How does an antibody grip a surface made largely of polar side chains that water already satisfies? This site, on a DUF4404 domain-containing protein from Oceanospirillaceae, spans helices and a connecting loop, where amides and charged groups mingle with a few hydrophobic residues. Any polar group that a binder buries needs a partner to replace the water it loses.

The target sequence is: MPETAIKEQLQALHQALGEHPELDNETKQLMQQVAQDIENMEQGDASDIAAGLKEQVIHFDNDHPTLAAVVRQIIDTLGRIGV

The starting antibody Fv is: VH: EVQLVESGGGLVQPGGSLRLSCAASGFILSREQMNWVRQAPGKGLEWVGEIGKIGNYDTTHYAESVKGRFTISRDDSKNSLYLQMNSLKTEDTAVYYCARQDNPLIRAAEGPKYEVPWGQGTTVTVSS VL: DIVMTQTPLSLSVTPGQPASISCKSSQSLLNSKGRNRLNWVLQKPGQSPQRLIYEASNRDSGVPDRFSGSGSGTDFTLKISRVEAEDVGVYYCMQFYKPPTFGQGTKLEIK

Computed backbone of the complex, before any changes:
């Protein structure tokens, strides 16, 4: 169930990034790296990935609220996997 | 050693099509943003488009001058990048380069081994 | 699009003399970690482009120390302290903050 949710949330992230072609390259590259880490994560990785995303999401709350919303859903899902 | 080798260029008539290839070695292409950049004869460098990957989905963006006519794709199993060019115009005449997107996060992790070289390019000539 | 403006577009320099190239961006290239998303690239005659300077001021491996980059935000400078014959070519600044854009190029020649 959480693993199905995370797959759907990665699809939503892809769609949101497609809607923001002018988004800075560092954010795009970070999201690509995070998606790859989630795809390959082991059971114990979820908490570390979620913590990193919490620090990053602040940088685009004001400018990219749709992207921030998708990232916050991913953080929440990873928090449930890590418990 | 990081290397990029472009191929597939040639002479084509206006309205024709070509498919360019870029073979990458020394890094995992699917983990990065990649760009196509071109240079018309005697002119400066011009960005053509980019590709990144989120999960199993490619995210592409294009310069307005090529949008709807050019398509970027990749084959992760061959560590290769492609540019499909359709409805070619004489103004598309250029040397085409593929380029690894500069990434400060990867640079920090790889240190002195991090390289962002350009390939030799492949020449496309569109003429009647 | 981020517009990159280079000056001058052409330089003719006596060997051993300094050269300086200016690049201005239409938006700040400085990120939250203090890194400038600006590279300098040299295209020698008949060759593909090669990166010289990354993040405004860092020389790539193998680049002579007579090349130096400086500046931050929107204003950047490439300096060559003593021009040599091998330095001829076209110099571009480029940004990698957003989809890459390039300056018009500065052609450096030996007189």
């Amino acid at each position: 169930m959480p693993e199905t949710a995370i797959k759907e949330q990665l699809q939503a992230l892809h769609q949101a990034l497609g809607e923001h072609p002018e988004l800075d390259n560092e954010t795009k590259q970070l999201m690509q790296q995070v998606a790859q880490d989630i795809e390959n994560m082991e059971q114990g990785d979820a908490s570390d990935i979620a913590a990193g995303l919490k620090e990053q999401v602040i940088h685009f709350d004001n400018d990219h609220p749709t992207l921030a919303a998708v990232v916050r859903q991913i953080i929440d899902t990873l928090g449930r996997i890590g418990v | 050693e990081v290397q990029l080798v472009e191929s597939g260029g040639g002479l084509v008539q206006p309205g024709g099509s070509l498919r360019l290839s870029c073979a990458a070695s020394g890094f995992i292409l699917s983990r990065e943003q990649m760009n196509w950049v071109r240079q018309a004869p005697g002119k400066g460098l011009e960005w053509v488009g980019e590709i990144g990957k989120i999960g199993n989905y490619d995210t592409t963006h294009y310069a307005e001058s090529v949008k709807g006519r050019f398509t970027i794709s990749r084959d992760d199993s061959k560590n290769s990048l492609y540019l499909q060019m359709n409805s070619l115009k004489t103004e598309d005449t250029a040397v085409y380069y593929c380029a690894r997107q500069d990434n400060p996060l990867i640079r920090a992790a790889e240190g002195p081994k991090y390289e962002v070289p350009w390939g030799q390019g492949t020449t496309v000539t569109v003429s009647s | 699009d981020i517009v990159m403006t280079q000056t001058p577009l052409s330089l003719s320099v006596t060997p051993g003399q300094p050269a300086s190239i200016s690049c201005k961006s239409s938006q700040s290239l400085l990120n939250s970690k203090g890194r400038n998303r600006l590279n300098w690239v040299l295209q020698k005659p008949g060759q593909s482009p090669q990166r010289l300077i990354y993040e405004a001021s860092n020389r790539d491996s193998g680049v002579p120390d007579r090349f130096s980059g400086s500046g931050s935000g929107t204003d950047f400078t490439l300096k060559i302290s003593r021009v040599e014959a091998e330095d001829v070519g076209v110099y571009y600044c480029m940004q990698f903050y957003k989809p890459p854009t390039f300056g018009q190029g500065t052609k450096l020649e030996i007189k």

All structures and binding changes here are computed predictions, with nothing measured at the bench. Binder residues carry HC (heavy chain) or LC (light chain) and are numbered sequentially along each chain; residues without a prefix are the target's. Each design is compared with its parent, the best design so far.

Is HC N56P expected to increase affinity for the target? Yes, an increase is expected, and this design becomes the parent. Asparagine and proline both merely graze Glu39 from CDR-H2, so contacts do not explain the gain. Proline may steady the loop by restricting its backbone.

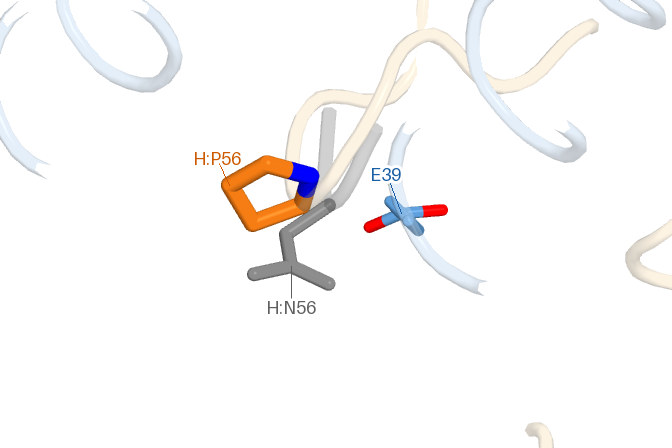
HC N56P is shown near Glu39, with the old side chain gray, the new one orange and the target blue. Throughout, dashed lines are the polar contacts of just the one model drawn; the text follows the consensus of the predictions, so the two can differ.

Could you say whether HC P56L improves affinity? No, predicted affinity drops, so HC Pro56 stays. Leucine makes no more of Glu39 than proline does, and nearby HC Thr59 loses its hydrogen bond to His14. This fits a role for proline in shaping the loop.

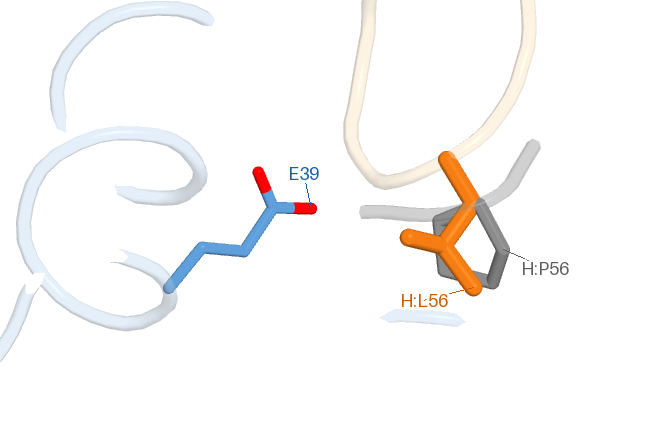
HC P56L is shown near target Glu39.

Up, down or flat: where does binding go after LC Y97E? Down, in the prediction. In CDR-L3, tyrosine rests against Asp24 and shares a backbone hydrogen bond with Asn25. Glutamate keeps both contacts and adds hydrogen bonds to the backbone of Asn25 and Glu26, but it puts a negative charge beside Asp24. Repulsion probably outweighs the new bonds, and some CDR-H2 contacts also disappear.

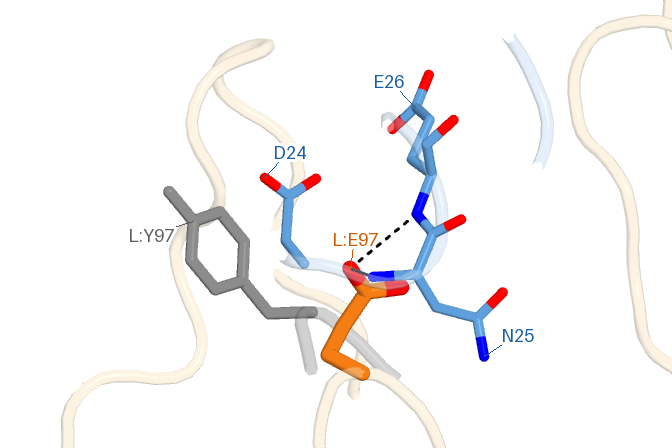
LC Y97E is shown with target Asp24, Asn25 and Glu26.

Should LC F96P raise affinity? No, a decrease is expected. This CDR-L3 position bonds to Asn25 through its backbone before and after, while elsewhere HC Leu105 leaves Leu30. The cause is unclear, though proline may constrain this loop unfavorably.

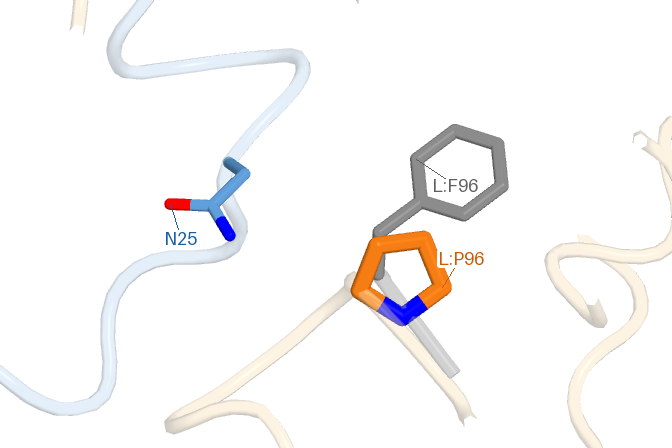
LC F96P is shown with target Asn25.

Can you tell whether HC Y57H improves affinity? No, modelled affinity drops. The CDR-H2 tyrosine lies against Leu10, Gln11 and His14. Histidine gains a hydrogen bond to Gln11 but no longer packs against Leu10, suggesting that the larger ring's coverage is worth more than the extra bond.

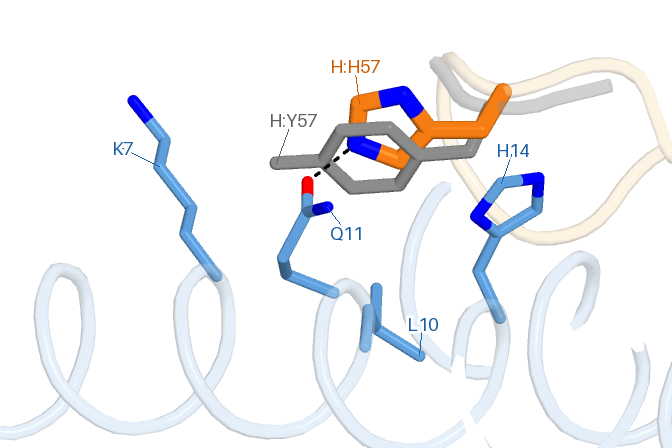
HC Y57H is shown with target Lys7, Leu10, Gln11 and His14.

Is binding up, down or flat after HC E50Q? About flat, as computed, so the parent stands. A CDR-H2 salt bridge to Lys28 becomes a neutral hydrogen bond, while contacts with Gln29 and Gln32 appear around CDR-H1. Together these may offset the lost charge pairing.

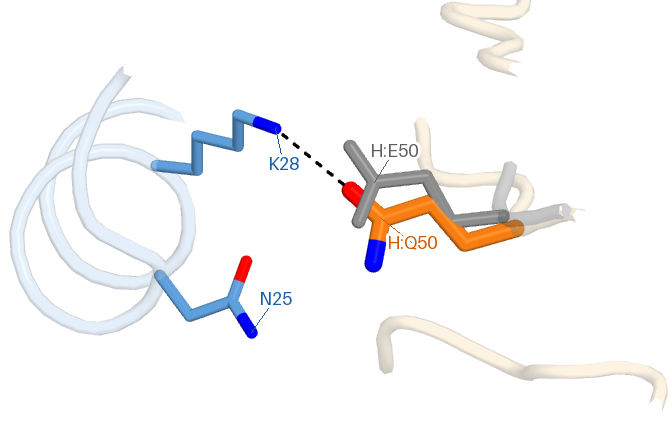
HC E50Q is shown with target Asn25 and Lys28.

Is HC E32N expected to strengthen binding? No, little change is expected, and the mutation is left behind. The CDR-H1 glutamate only brushes Gln32, and asparagine finds no lasting partner, so little seems to depend on this side chain.

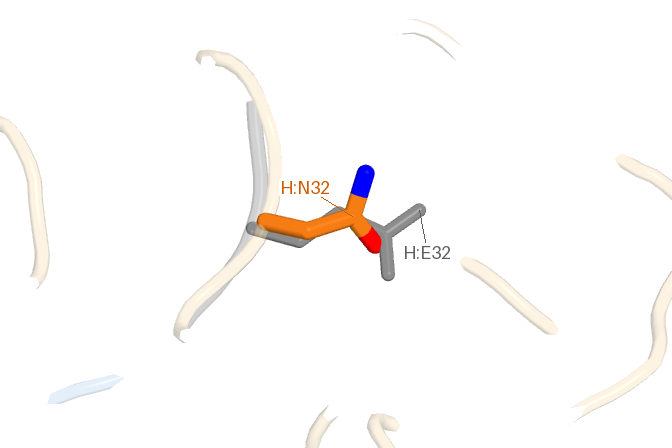
HC E32N is shown, with no target residue close enough to draw.

Would you say that HC R31D improves affinity? No, predicted affinity falls. Arginine in CDR-H1 leans on Gln36, and aspartate keeps that contact while adding a hydrogen bond to it. The contacts do not account for the loss, though a long or positive side chain may suit this position better.

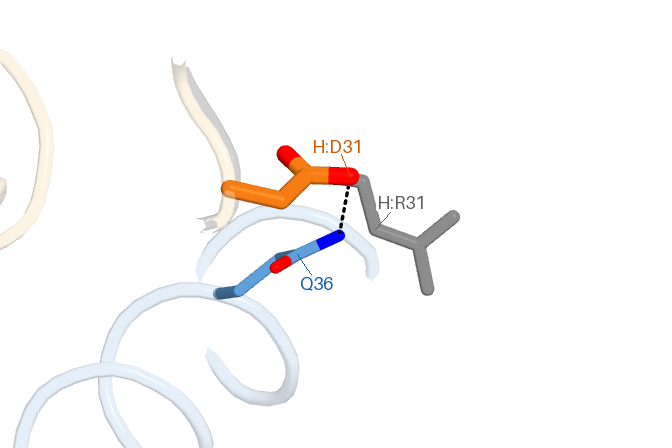
HC R31D is shown with target Gln36.

Up, down or flat: what follows LC F96D? Predicted binding goes up, giving a new parent. The backbone bond to Asn25 persists, while HC His61 gains a hydrogen bond to the Gly18 backbone and LC Lys33 meets Glu26. Aspartate adds no target contact of its own, so the benefit may come indirectly from how the loops settle.

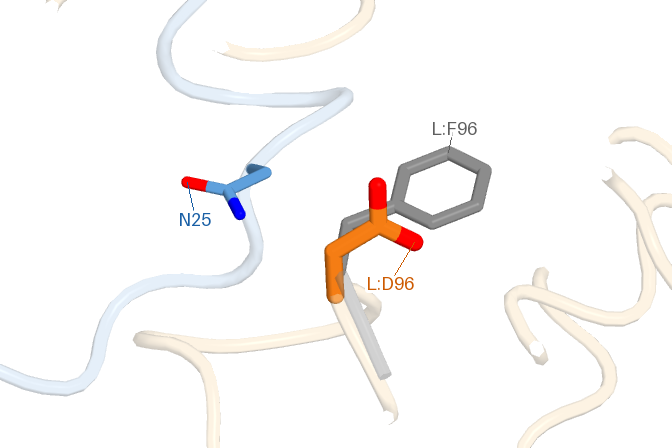
LC F96D is shown with target Asn25.

Should we expect higher affinity from HC D58T? No, it is expected to stay about level, and the parent is kept. Aspartate's backbone hydrogen bond from CDR-H2 to His14 dwindles to a glancing contact with threonine. Neighboring contacts with Leu17 and Ala35 also fade, perhaps balanced by HC Pro104 settling against Glu26.

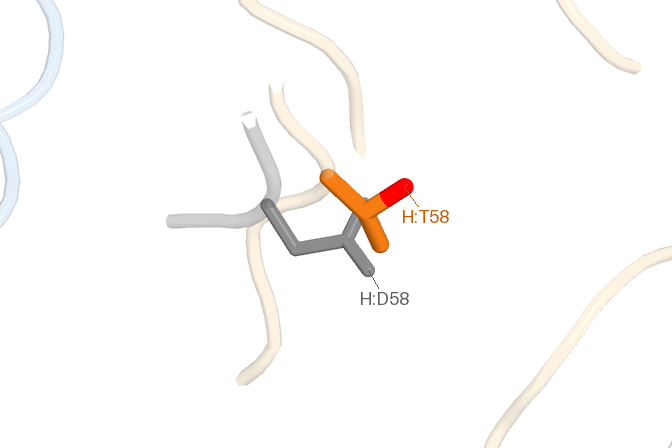
HC D58T is shown, with no target residue near enough to draw.

Could you judge whether HC G52Q/G55F with LC D96L/Y97I improves affinity? No, computed affinity drops sharply, and the antibody sits differently on the target. In CDR-H2, where both glycines make only faint contact, HC Gln52 skims Asn25 and Gln29, and HC Phe55 presses against His14 and Glu39. Both CDR-L3 positions lose their backbone bonds to Asn25. Added bulk and lost anchoring could each contribute, but no single mutation can be blamed.

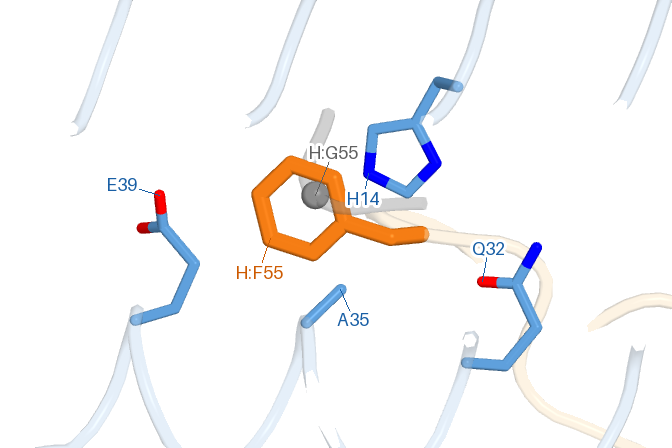
HC G55F is shown with target His14, Gln32, Ala35 and Glu39.

Does binding go up, go down or stay flat after HC Q33Y? Up, by prediction, and the mutation is carried forward. Glutamine in CDR-H1 hydrogen-bonds to Asn25 and Gln32, whereas tyrosine lies across Lys28, Gln29 and Gln32. Long polar side chains have carbon stems that a ring can cover, which may explain the gain. New hydrogen bonds to Gln29 and Gln32 form elsewhere, although LC Arg37 loses its salt bridge to Glu26.

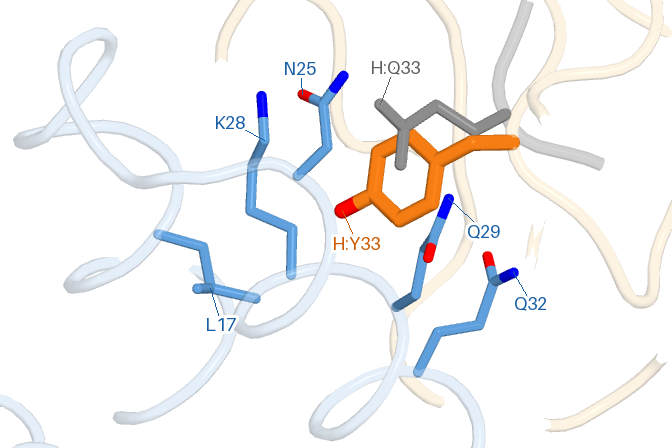
HC Q33Y is shown with target Leu17, Asn25, Lys28, Gln29 and Gln32.

Is HC K53Y/Y57L/P104K with LC N31H expected to increase affinity? No, a decrease is expected. HC Tyr53 preserves lysine's backbone bond to Gln32, HC Lys104 in CDR-H3 meets Glu26 more fully than proline, and LC His31 in CDR-L1 bonds to Asp24 as well as Glu26. However, HC Leu57 keeps His14 while giving up tyrosine's contact with Gln11. Losing that ring is a plausible cause, but this design does not isolate it.

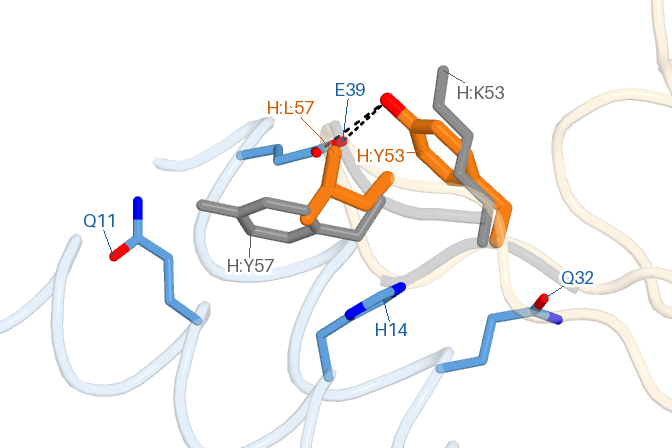
HC K53Y/Y57L is shown with target Gln11, His14, Gln32 and Glu39.

Can you say whether HC R31K/Y33H/G52I/P56N improves affinity? Yes, modelled affinity improves, and all four mutations pass into the parent. HC Ile52 fits against Lys28 and Gln32, where glycine hardly reaches the target. HC His33 keeps a ring against Lys28 and Gln29, trades Gln32 for Asn25 and hydrogen-bonds to Gln29. HC Lys31 stays on Gln36 without arginine's backbone bonds, and the restored HC Asn56 remains peripheral. Fuller packing around Lys28 may help, but the credit belongs to the set.

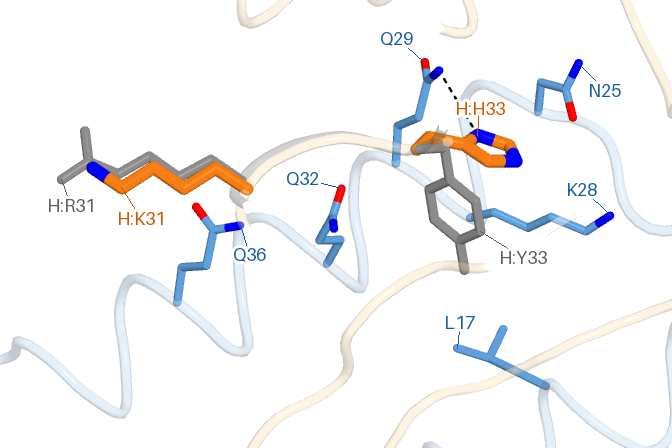
HC R31K/Y33H is shown with target Leu17, Asn25, Lys28, Gln29, Gln32 and Gln36.

Up, down or flat: how is binding after HC Y57R? Far down, in the prediction. Arginine retains His14 but loses the packing against Gln11, and HC His33 shifts its hydrogen bond from Gln29 to Gln32. A flexible, charged chain seems a poor substitute for a broad ring on this helix.

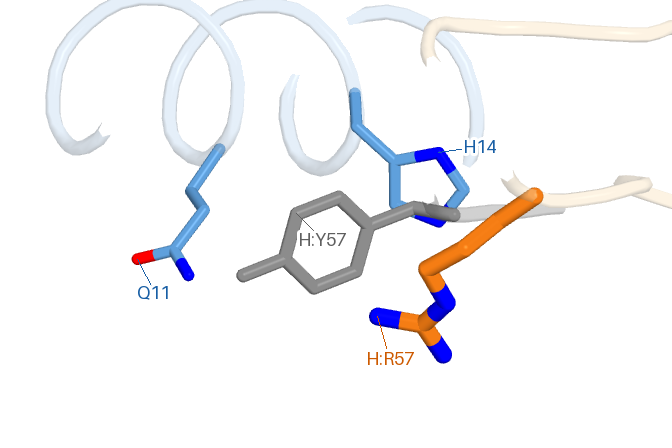
HC Y57R is shown with target Gln11 and His14.

Is LC R37K expected to raise affinity? No, essentially no change is expected, so the parent remains. The CDR-L1 arginine forms a salt bridge with Glu26, which the shorter lysine scarcely reaches. Glu26 has other partners in the parent, including LC Arg35, which may make this bridge dispensable.

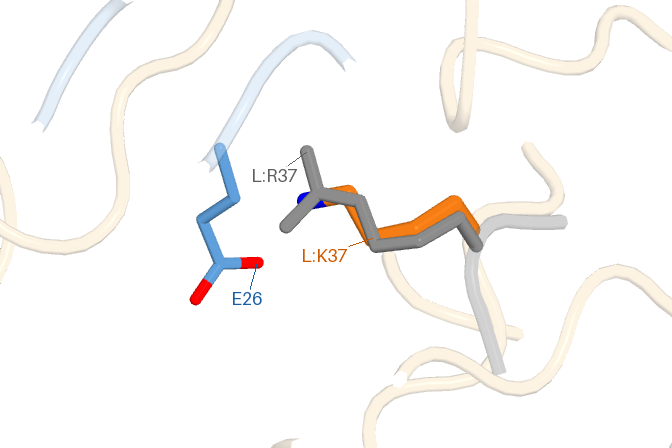
LC R37K is shown with target Glu26.

The best design overall differs from the start by HC R31K/Q33H/G52I and LC F96D. It is predicted to bind far better than the start, with a confidently modelled interface.

Its sequence is: VH: EVQLVESGGGLVQPGGSLRLSCAASGFILSKEHMNWVRQAPGKGLEWVGEIIKIGNYDTTHYAESVKGRFTISRDDSKNSLYLQMNSLKTEDTAVYYCARQDNPLIRAAEGPKYEVPWGQGTTVTVSS VL: DIVMTQTPLSLSVTPGQPASISCKSSQSLLNSKGRNRLNWVLQKPGQSPQRLIYEASNRDSGVPDRFSGSGSGTDFTLKISRVEAEDVGVYYCMQDYKPPTFGQGTKLEIK

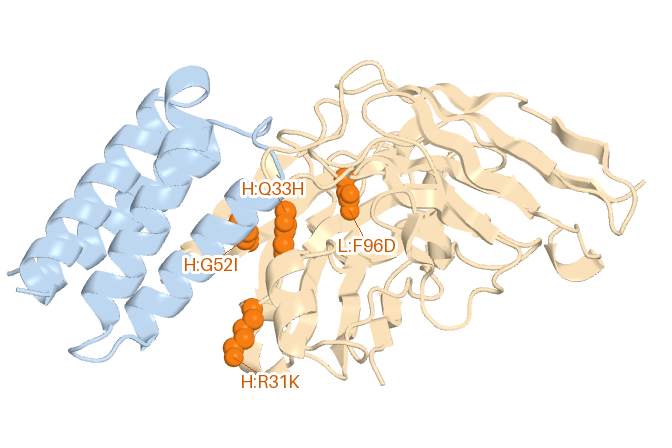
The final complex is shown with the target pale blue, the binder pale orange and the side chains that differ from the start as orange spheres.

For this target, the predictions favor close packing on the helices and backbone hydrogen bonds at Asn25. The clearest preference is for tyrosine at HC 57, against Gln11 and His14. Nearby, hydrophobic HC Ile54 covers Leu13, Leu17 and Met31, though no design tests it. Over Lys28 and Gln29, a ring is favored at HC 33: tyrosine as a single mutation, or histidine in a set that includes HC Ile52. HC 31 appears to prefer a long, positive side chain, while HC 50 can meet Lys28 with either an acid or an amide.

On the light chain, the predictions favor aspartate at LC 96 and tyrosine at LC 97, whose backbones hold Asn25, with polar and positive CDR-L1 residues surrounding Glu26. They discourage an acid beside Asp24, proline at LC 96, leucine at HC 56 and giving up HC Tyr57, even in exchange for an extra hydrogen bond.